# Fitting a helical minibinder to ribosomal protein bS6

The site on small ribosomal subunit protein bS6 from Actinomycetota poses a mixed chemical problem. Its β-sheet exposes methionines, branched aliphatic side chains and aromatic rings right beside glutamates, so a binder has to cover a greasy surface without stranding the charges. Every structure and binding outcome here is a prediction, with no affinity measurement behind it.

Target sequence: MGSREDRRRRKIDTYEVMLIVIPELDEEQVENTVGRFRTIIERTGGEVGDQNNWGRRKLAYEIDHRTDGFYFVMEFTAGERTLVELKRILRVSDDVLRHMVVKLPENYAAKTLSEEATAEVAG

Starting minibinder, 66 residues: SEEEFRRMAIEIAREAYRRHPGDPSRSFAAALAEVARRDPRPYSPRDLRIVKLAILFGGFEALMQQ

Predicted structure:
């Protein structure tokens, strides 16, 4: 219970979700789609941070007969419940071509990043 | 330059995600560590945002090709 795994489940970690939304949607529909994910995060105890709308972009290759899509990146803090629910909804959302959820390292902050990089090299 | 920094981070991310395709969070951490190793300086909040988004982009593109 007081293990390294318990530390990771304790409270809150910072995540990024990157997603591609289908190009058939207009701006309002894209906002509605992304808004559902924000609501899920907040409703399950998480908090949405920085959001980056990269707009309509060409895909590296065709996915489901589409050659472009709306790229969206959203930073959020969450516990395990939020992460599980968000991943579940993303997998069944027809408006999402692709998604990836990434946990940011605890040492991501500017000062902490520099310290971790130095320690890693030294160790 | 900022463009060179971003490009380096994208390339590092592509390699890291190819090495650990089933673990995007580990791949991100590995990519971030390698960027910091190649460019060892204090990172401003702007630099951190650039590297974060570059690694996410490069890693995501690498995973989509698998």
């Amino acid at each position: 219970m007081g293990s390294r795994e318990d530390r990771r489940r304790r409270k809150i970690d910072t995540y990024e979700v990157m997603l591609i939304v289908i190009p058939e949607l207009d701006e309002e529909q894209v906002e509605n789609t992304v808004g559902r994910f924000r609501t899920i995060i907040e409703r399950t105890g998480g908090e949405v941070g920085d959001q980056n709308n990269w707009g309509r972009r060409k895909l590296a290759y065709e996915i489901d007969h589409r050659t472009d899509g709306f790229y969206f990146v959203m930073e959020f803090t969450a516990g395990e419940r939020t992460l599980v629910e968000l991943k579940r909804i993303l997998r069944v959302s027809d408006d999402v071509l692709r998604h990836m959820v990434v946990k940011l390292p605890e040492n991501y902050a500017a000062k902490t990043l520099s310290e971790e990089a130095t320690a890693e090299v030294a160790g | 330059s900022e463009e060179e920094f971003r490009r380096m981070a994208i390339e590092i991310a592509r390699e890291a995600y190819r090495r650990h395709p089933g673990d995007p969070s580990r791949s991100f951490a590995a990519a971030l560590a390698e960027v910091a190793r190649r460019d060892p300086r204090p990172y401003s909040p702007r630099d951190l945002r650039i590297v974060k988004l570059a690694i996410l982009f490069g890693g995501f593109e690498a995973l989509m090709q698998q």

The binder's third helix lies across the sheet, while its second meets the target between Met100 and Tyr108. A script makes each variant from the parent sequence, meaning the best design so far.

## 1. Positions 48, 59, 61 and 63

This variant has glutamine in place of Leu48, alanine in place of Gly59, glycine in place of Glu61 and serine in place of Leu63. Leu48 rests on target Tyr108, with a backbone hydrogen bond. Leu63 touches target Met100, Gly59 grazes it, and Glu61 has no consistent partner.

Predicted binding is greatly reduced, and the binder cannot be placed reliably. Losing two leucines may strip away nonpolar contact, and glycine may loosen the helix, but the effects cannot be separated.

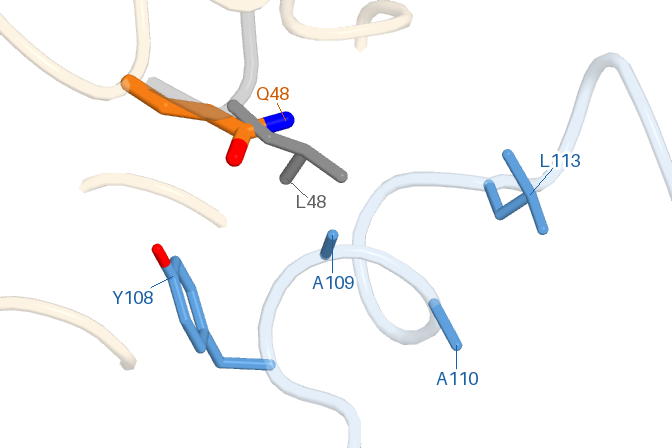
Glutamine (new, orange) in place of Leu48 (old, gray), with target Tyr108, Ala109, Ala110 and Leu113 in blue. Here and below, any dashes link polar atoms that lie close in one sampled model; the text counts only contacts that most of the models share.

## 2. Position 52

Leucine goes in place of Lys52, which lies against target Leu104 and Tyr108 and forms salt bridges with Glu16 and Glu75.

The substitution is predicted to be severely damaging. No dependable complex emerges, probably because leucine leaves the acidic pair without a countercharge.

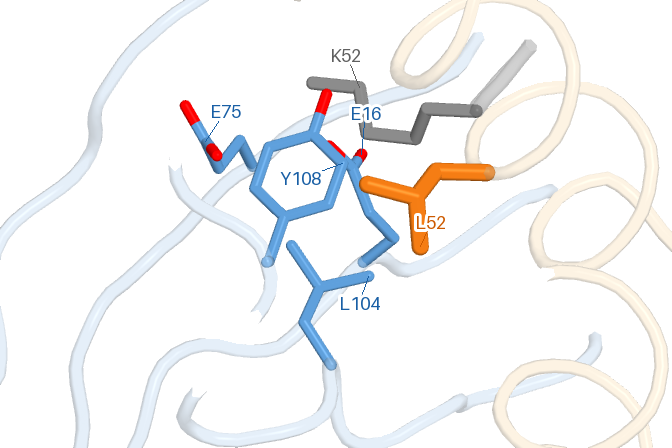
Leucine in place of Lys52, overlaid on the parent pose beside target Glu16, Glu75, Leu104 and Tyr108.

## 3. Position 53

Here phenylalanine stands in place of Leu53, a third-helix residue that leans on target Trp54.

This is expected to enhance affinity, and it enters the parent sequence. The ring keeps Trp54 and also reaches target Asn52 and Val73, suggesting that a broad, flat side chain covers this part of the sheet more fully.

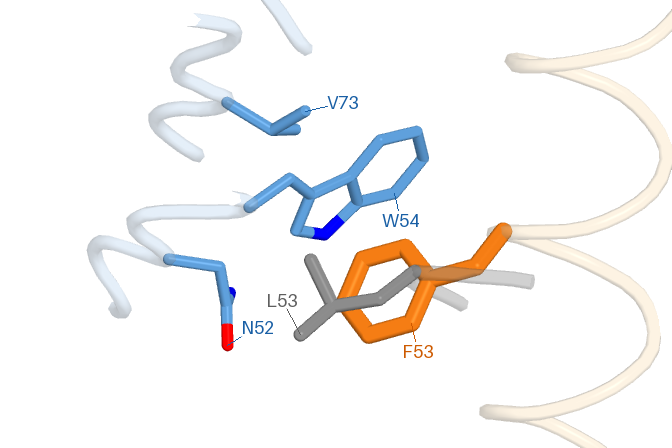
Phenylalanine in place of Leu53, with target Asn52, Trp54 and Val73.

## 4. Position 60

Next comes methionine in place of Phe60, whose ring sits among target Met18, Leu19, Ile20, Tyr71, Arg98, His99 and Met100.

The variant is superior by the score and is carried forward. Methionine keeps those neighbours except Leu19 and Tyr71, and binder Leu56 now reaches target Met100. In this setting, a flexible side chain may let the surrounding helix settle more comfortably.

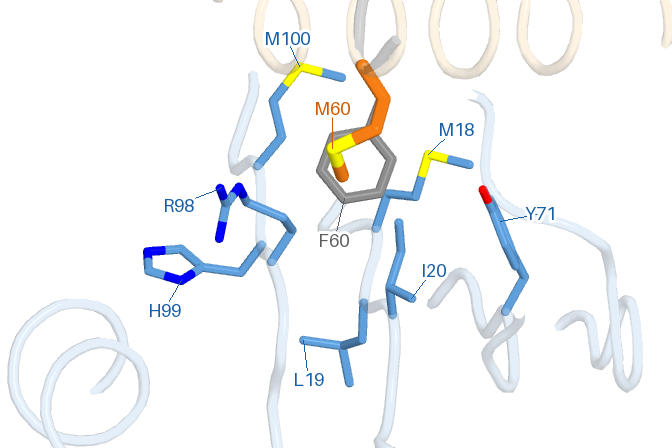
Methionine in place of Phe60, amid target residues including Met18, Ile20, Arg98 and Met100.

## 5. Positions 25, 56, 60 and 65

The binder takes glycine in place of Ser25, glutamine in place of Leu56, alanine in place of Met60 and leucine in place of Gln65. Ser25 hydrogen-bonds to the backbone of target Lys103, and Gln65 to target Tyr61. Leu56 covers target Glu16, Met100 and Val102, while Met60 occupies the adjacent patch.

Together they are expected to reduce affinity sharply. The binding mode becomes uncertain, plausibly because hydrogen bonds and central nonpolar bulk disappear at once.

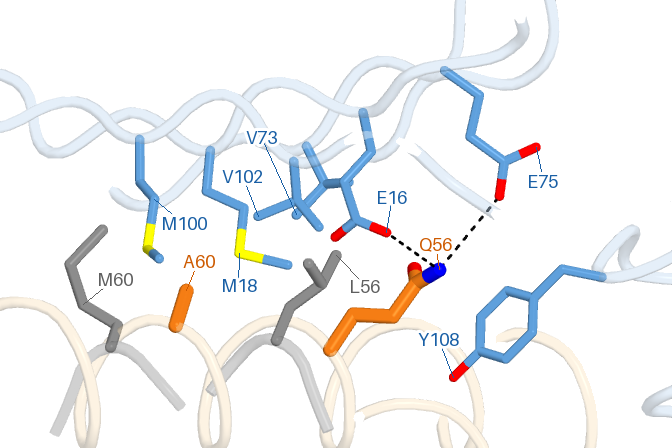
Glutamine in place of Leu56 and alanine in place of Met60, near target Glu16, Met18, Met100 and Val102.

## 6. Position 17

In the first helix, glutamate goes in place of Tyr17, which touches target Met100.

The result is far inferior by the score, with no trustworthy placement. A carboxylate is probably a poor neighbour for methionine, and the ring may also support the binder's own fold.

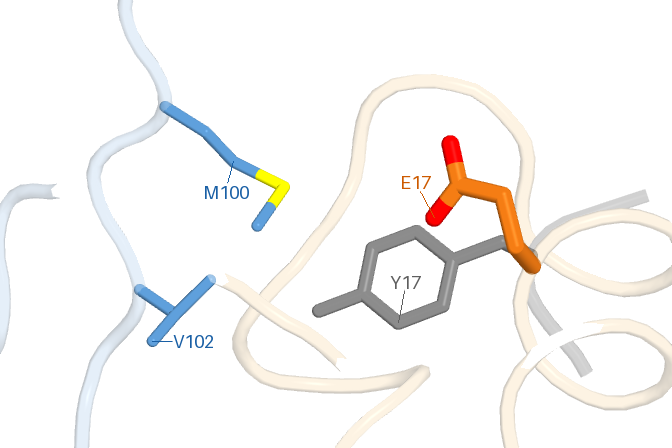
Glutamate in place of Tyr17, superimposed on the parent pose near target Met100 and Val102.

## 7. Position 53

Tyrosine in place of Phe53 adds a hydroxyl to the ring that meets target Asn52, Trp54 and Val73.

Predicted binding is essentially unchanged, so phenylalanine stays. Tyrosine holds Trp54 and Val73 but not Asn52. Elsewhere, binder Leu32 loses target Pro105, and both it and binder Tyr43 lose target Leu113. The shared aromatic ring seems to be what counts.

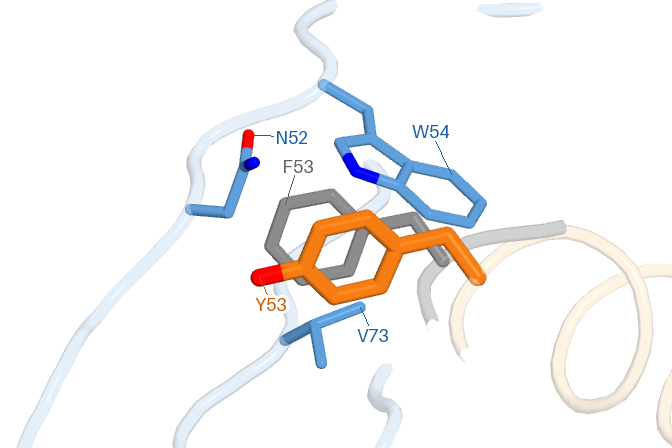
Tyrosine in place of Phe53, beside target Asn52, Trp54 and Val73.

## 8. Position 60

This variant puts tyrosine in place of Met60, which nestles among target Met18, Ile20, Arg98, His99 and Met100.

It is predicted to be highly damaging. Tyrosine loses His99 and Met100, and binder Phe53 trades target Asn52 for Arg57 and Tyr71. Since phenylalanine fits here in the starting design, the likely trouble is the hydroxyl, which adds length and is costly to bury.

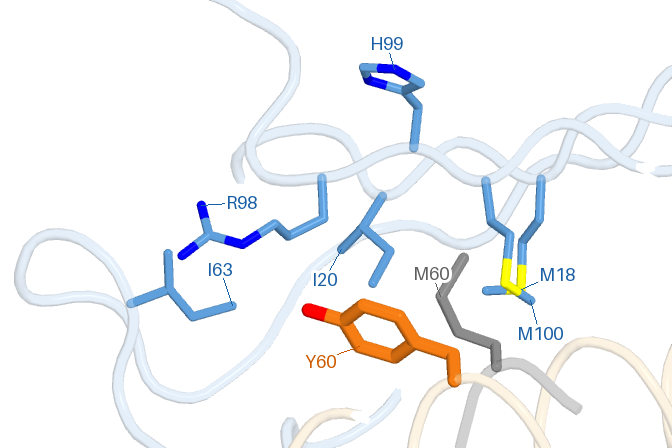
Tyrosine in place of Met60, with target Met18, Ile20, Ile63, Arg98, His99 and Met100.

## 9. Position 24

In the second helix, tyrosine stands in place of Pro24, another neighbour of target Met100.

Predicted binding is much reduced, and no convincing complex forms. The large ring may not fit where compact proline does, or the backbone may need proline's rigidity.

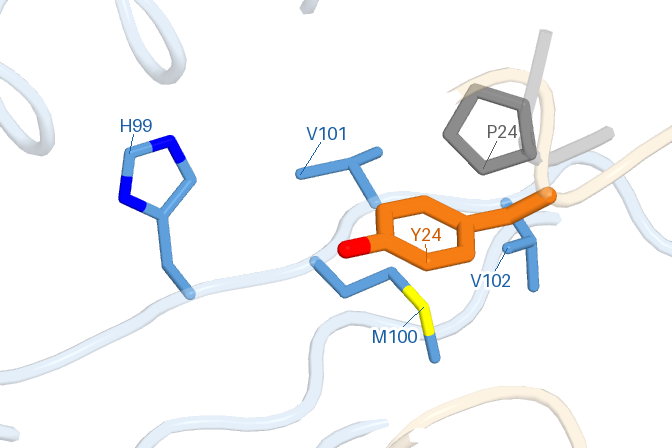
Tyrosine in place of Pro24, laid onto the parent pose by target His99, Met100, Val101 and Val102.

## 10. Position 43

Valine goes in place of Tyr43, a loop residue resting against target Leu113.

By the score this is greatly inferior, and the binder's position is unresolved. Short, branched valine may neither reach the target nor brace the loop as tyrosine does.

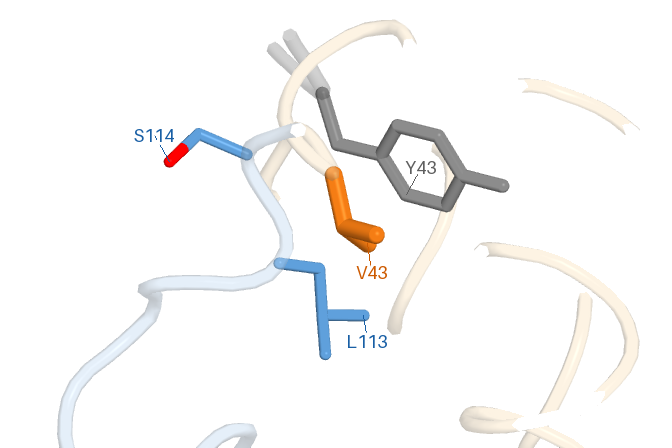
Valine in place of Tyr43, overlaid on the parent pose with target Leu113 and Ser114.

## 11. Position 52

Now tyrosine sits in place of Lys52, which in this parent sequence pairs with target Glu16 and lies along Tyr108.

The substitution is expected to reduce affinity steeply and yields no reliable docking. An aromatic ring serves no better than leucine, which points to the positive charge as the missing ingredient.

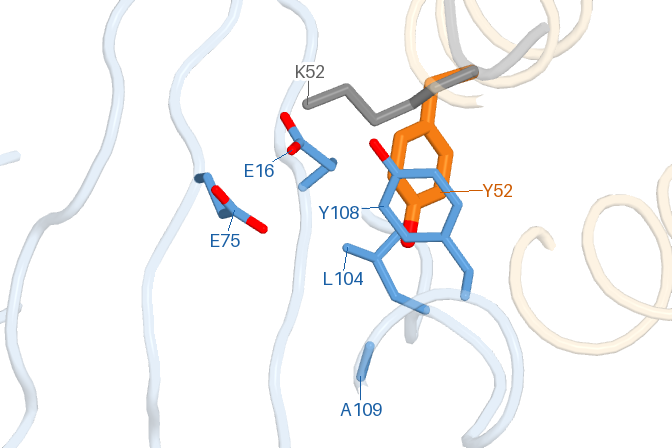
Tyrosine in place of Lys52, superimposed on the parent pose near target Glu16, Glu75, Leu104 and Tyr108.

## 12. Position 32

Phenylalanine in place of Leu32 enlarges a side chain that meets target Pro105, Tyr108 and Leu113.

Predicted binding is strongly reduced. The binder shifts, the ring only brushes Leu113, and even distant binder Met64 loses target Ile63. The ring is probably too bulky for the space that leucine occupies.

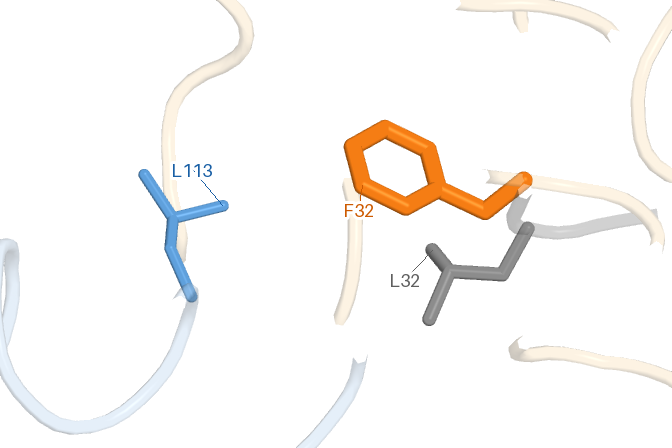
Phenylalanine in place of Leu32 near target Leu113, with the parent binder laid onto the new pose.

## 13. Position 41

Here tyrosine is in place of Arg41, a loop residue that only skims target Ser114.

The change is predicted to be very damaging. Tyrosine finds no lasting partner and the binder moves, parting its Tyr17 from target Met100 and its Leu32 and Tyr43 from target Leu113. Arginine's faint contact does not explain so large an effect.

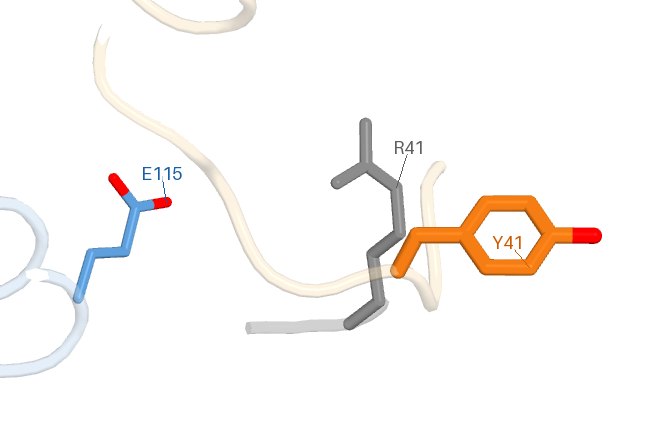
Tyrosine in place of Arg41, with target Glu115.

## 14. Positions 49, 57, 59 and 63

The third helix receives lysine in place of Arg49, tyrosine in place of Phe57, leucine in place of Gly59 and methionine in place of Leu63. Arg49 grazes target Tyr108, and Phe57 lies against target Trp54 and Tyr71. Leu63 contacts target Met100, which Gly59 scarcely reaches.

Predicted binding is improved, and all four join the parent sequence. Leu59 now presses on Met100, Tyr57 and Met63 keep their predecessors' partners, and Lys49 remains marginal. Binder Tyr17, Leu32 and Phe53 lose target Met100, Pro105 and Val73, respectively. Leucine may help by adding surface and favouring a helix more than glycine does, but no substitution can be credited alone.

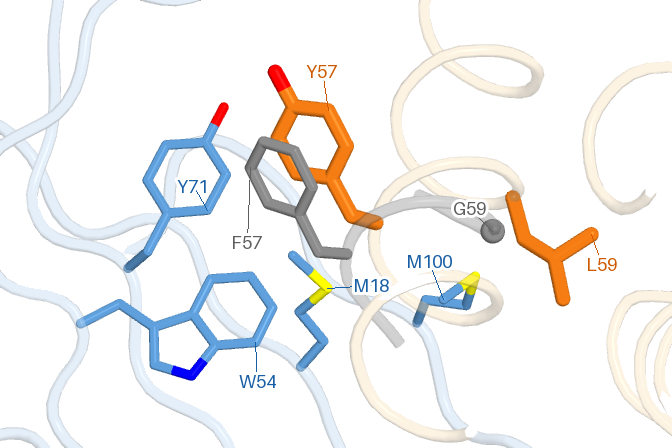
Tyrosine in place of Phe57 and leucine in place of Gly59, with target Met18, Trp54, Tyr71 and Met100.

## 15. Position 45

Glutamate goes in place of Pro45, which sits early in the third helix without a regular target contact.

This is expected to reduce affinity. Glutamate also finds no partner, but contacts rearrange further along: binder Phe53 and Leu56 gain target Met18, while Phe53 loses target Asn52 and binder Tyr57 loses target Trp54. Proline may help set how the helix begins.

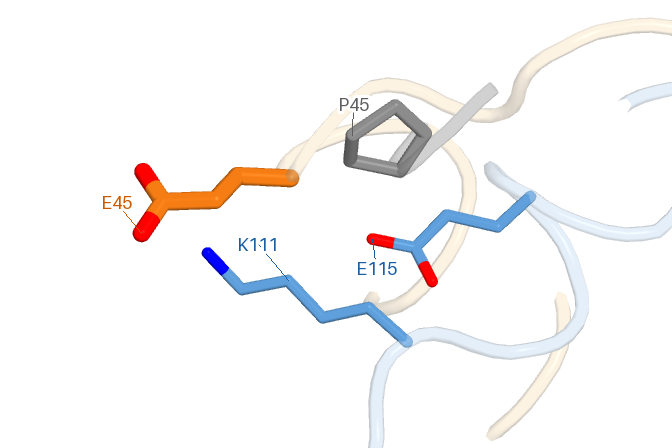
Glutamate in place of Pro45, with target Lys111 and Glu115.

## 16. Positions 52, 56, 57 and 63

This variant combines isoleucine in place of Lys52, tyrosine in place of Leu56, valine in place of Tyr57 and glutamine in place of Met63. Lys52 bridges target Glu16 and Glu75, Leu56 covers target Glu16, Met100 and Val102, Tyr57 meets target Trp54 and Tyr71, and Met63 touches target Met100.

The combination is far inferior by the score. In a shifted pose, Tyr56 hydrogen-bonds to Glu16 and Gln63 retains Met100, but the salt bridges vanish, Val57 makes only glancing contact, and binder Leu48 leaves target Tyr108. The new hydrogen bond apparently cannot repay those losses.

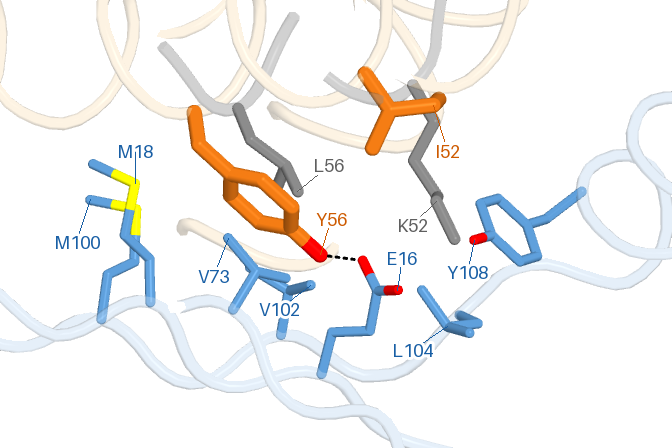
Tyrosine in place of Leu56 and isoleucine in place of Lys52, near target Glu16, Met18, Val102 and Tyr108.

## 17. Positions 25, 53, 60 and 64

The substitutions are glycine in place of Ser25, isoleucine in place of Phe53, alanine in place of Met60 and glutamine in place of Met64. Ser25 bonds to target Lys103, Phe53 covers target Asn52 and Trp54, Met60 fills the central patch, and Met64 meets target Ile20 and Ile63.

Predicted binding is heavily reduced. Gly25 loses the hydrogen bond, Ile53 keeps only Trp54, and Ala60 reaches only target Met18. Gln64 makes a backbone hydrogen bond with target Tyr61 as binder Gln65 loses its own bond there. The combined loss of nonpolar contact is a likely cause.

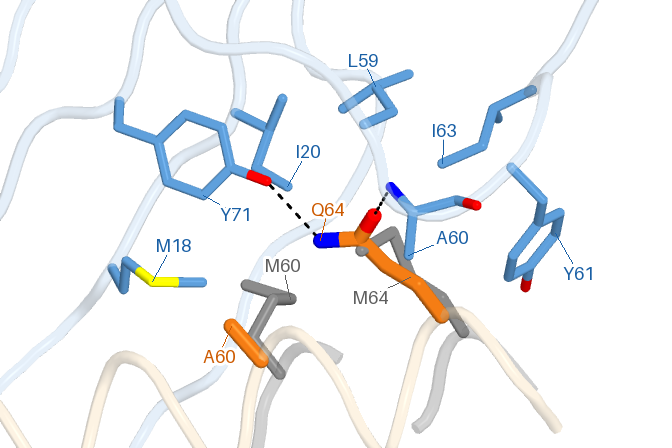
Glutamine in place of Met64 and alanine in place of Met60, near target Met18, Ile20, Tyr61 and Ile63.

## 18. Position 60

Phenylalanine returns in place of Met60, which still contacts target Met18, Ile20, Arg98, His99 and Met100.

The substitution is predicted to be tolerated, with no clear gain, so methionine stays. The ring adds target Leu19 and Tyr71, but binder Leu56, Tyr57 and Met64 lose target Met100, Tyr71 and Ile63, respectively. These changes may cancel, and methionine's earlier advantage seems to depend on its neighbours.

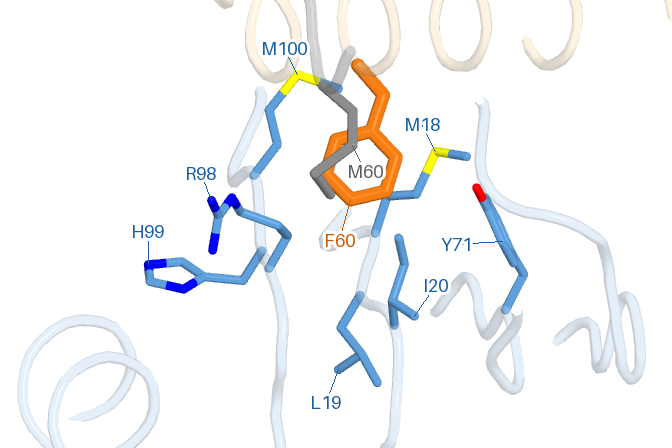
Phenylalanine in place of Met60, amid target residues including Met18, Leu19, Ile20, Tyr71 and Met100.

## What the site asks of a binder

The best design is variant 14, which differs from the start by Lys49, Phe53, Tyr57, Leu59, Met60 and Met63. Its predicted binding is greatly improved over the start, and its interface is modelled with confidence.

Final sequence: SEEEFRRMAIEIAREAYRRHPGDPSRSFAAALAEVARRDPRPYSPRDLKIVKFAILYGLMEAMMQQ

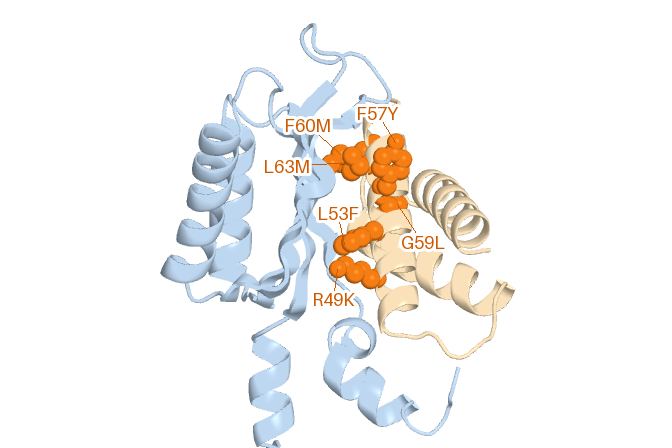
The final complex, with the target pale blue, the binder pale orange and side chains that differ from the start as orange spheres.

The predictions favor a largely nonpolar third helix with a well-placed positive charge, binder Lys52, facing target Glu16 and Glu75. They favor phenylalanine or tyrosine at binder position 53, against target Trp54, and methionine or phenylalanine at 60, over target Met18 and Ile20. Binder Leu48, Leu56, Tyr57, Leu59, Met63 and Met64 extend that face, and Ser25 and Gln65 add hydrogen bonds, though these positions are varied only in groups.

Around the edges, the predictions favor keeping the binder's compact Pro24 and Leu32, along with Tyr17, Arg41, Tyr43 and Pro45, which may matter through the binder's own shape. They argue against removing the charge at 52, putting tyrosine at 60, crowding 24 or 32 with aromatic rings, and making several nonpolar interface residues small or polar at once.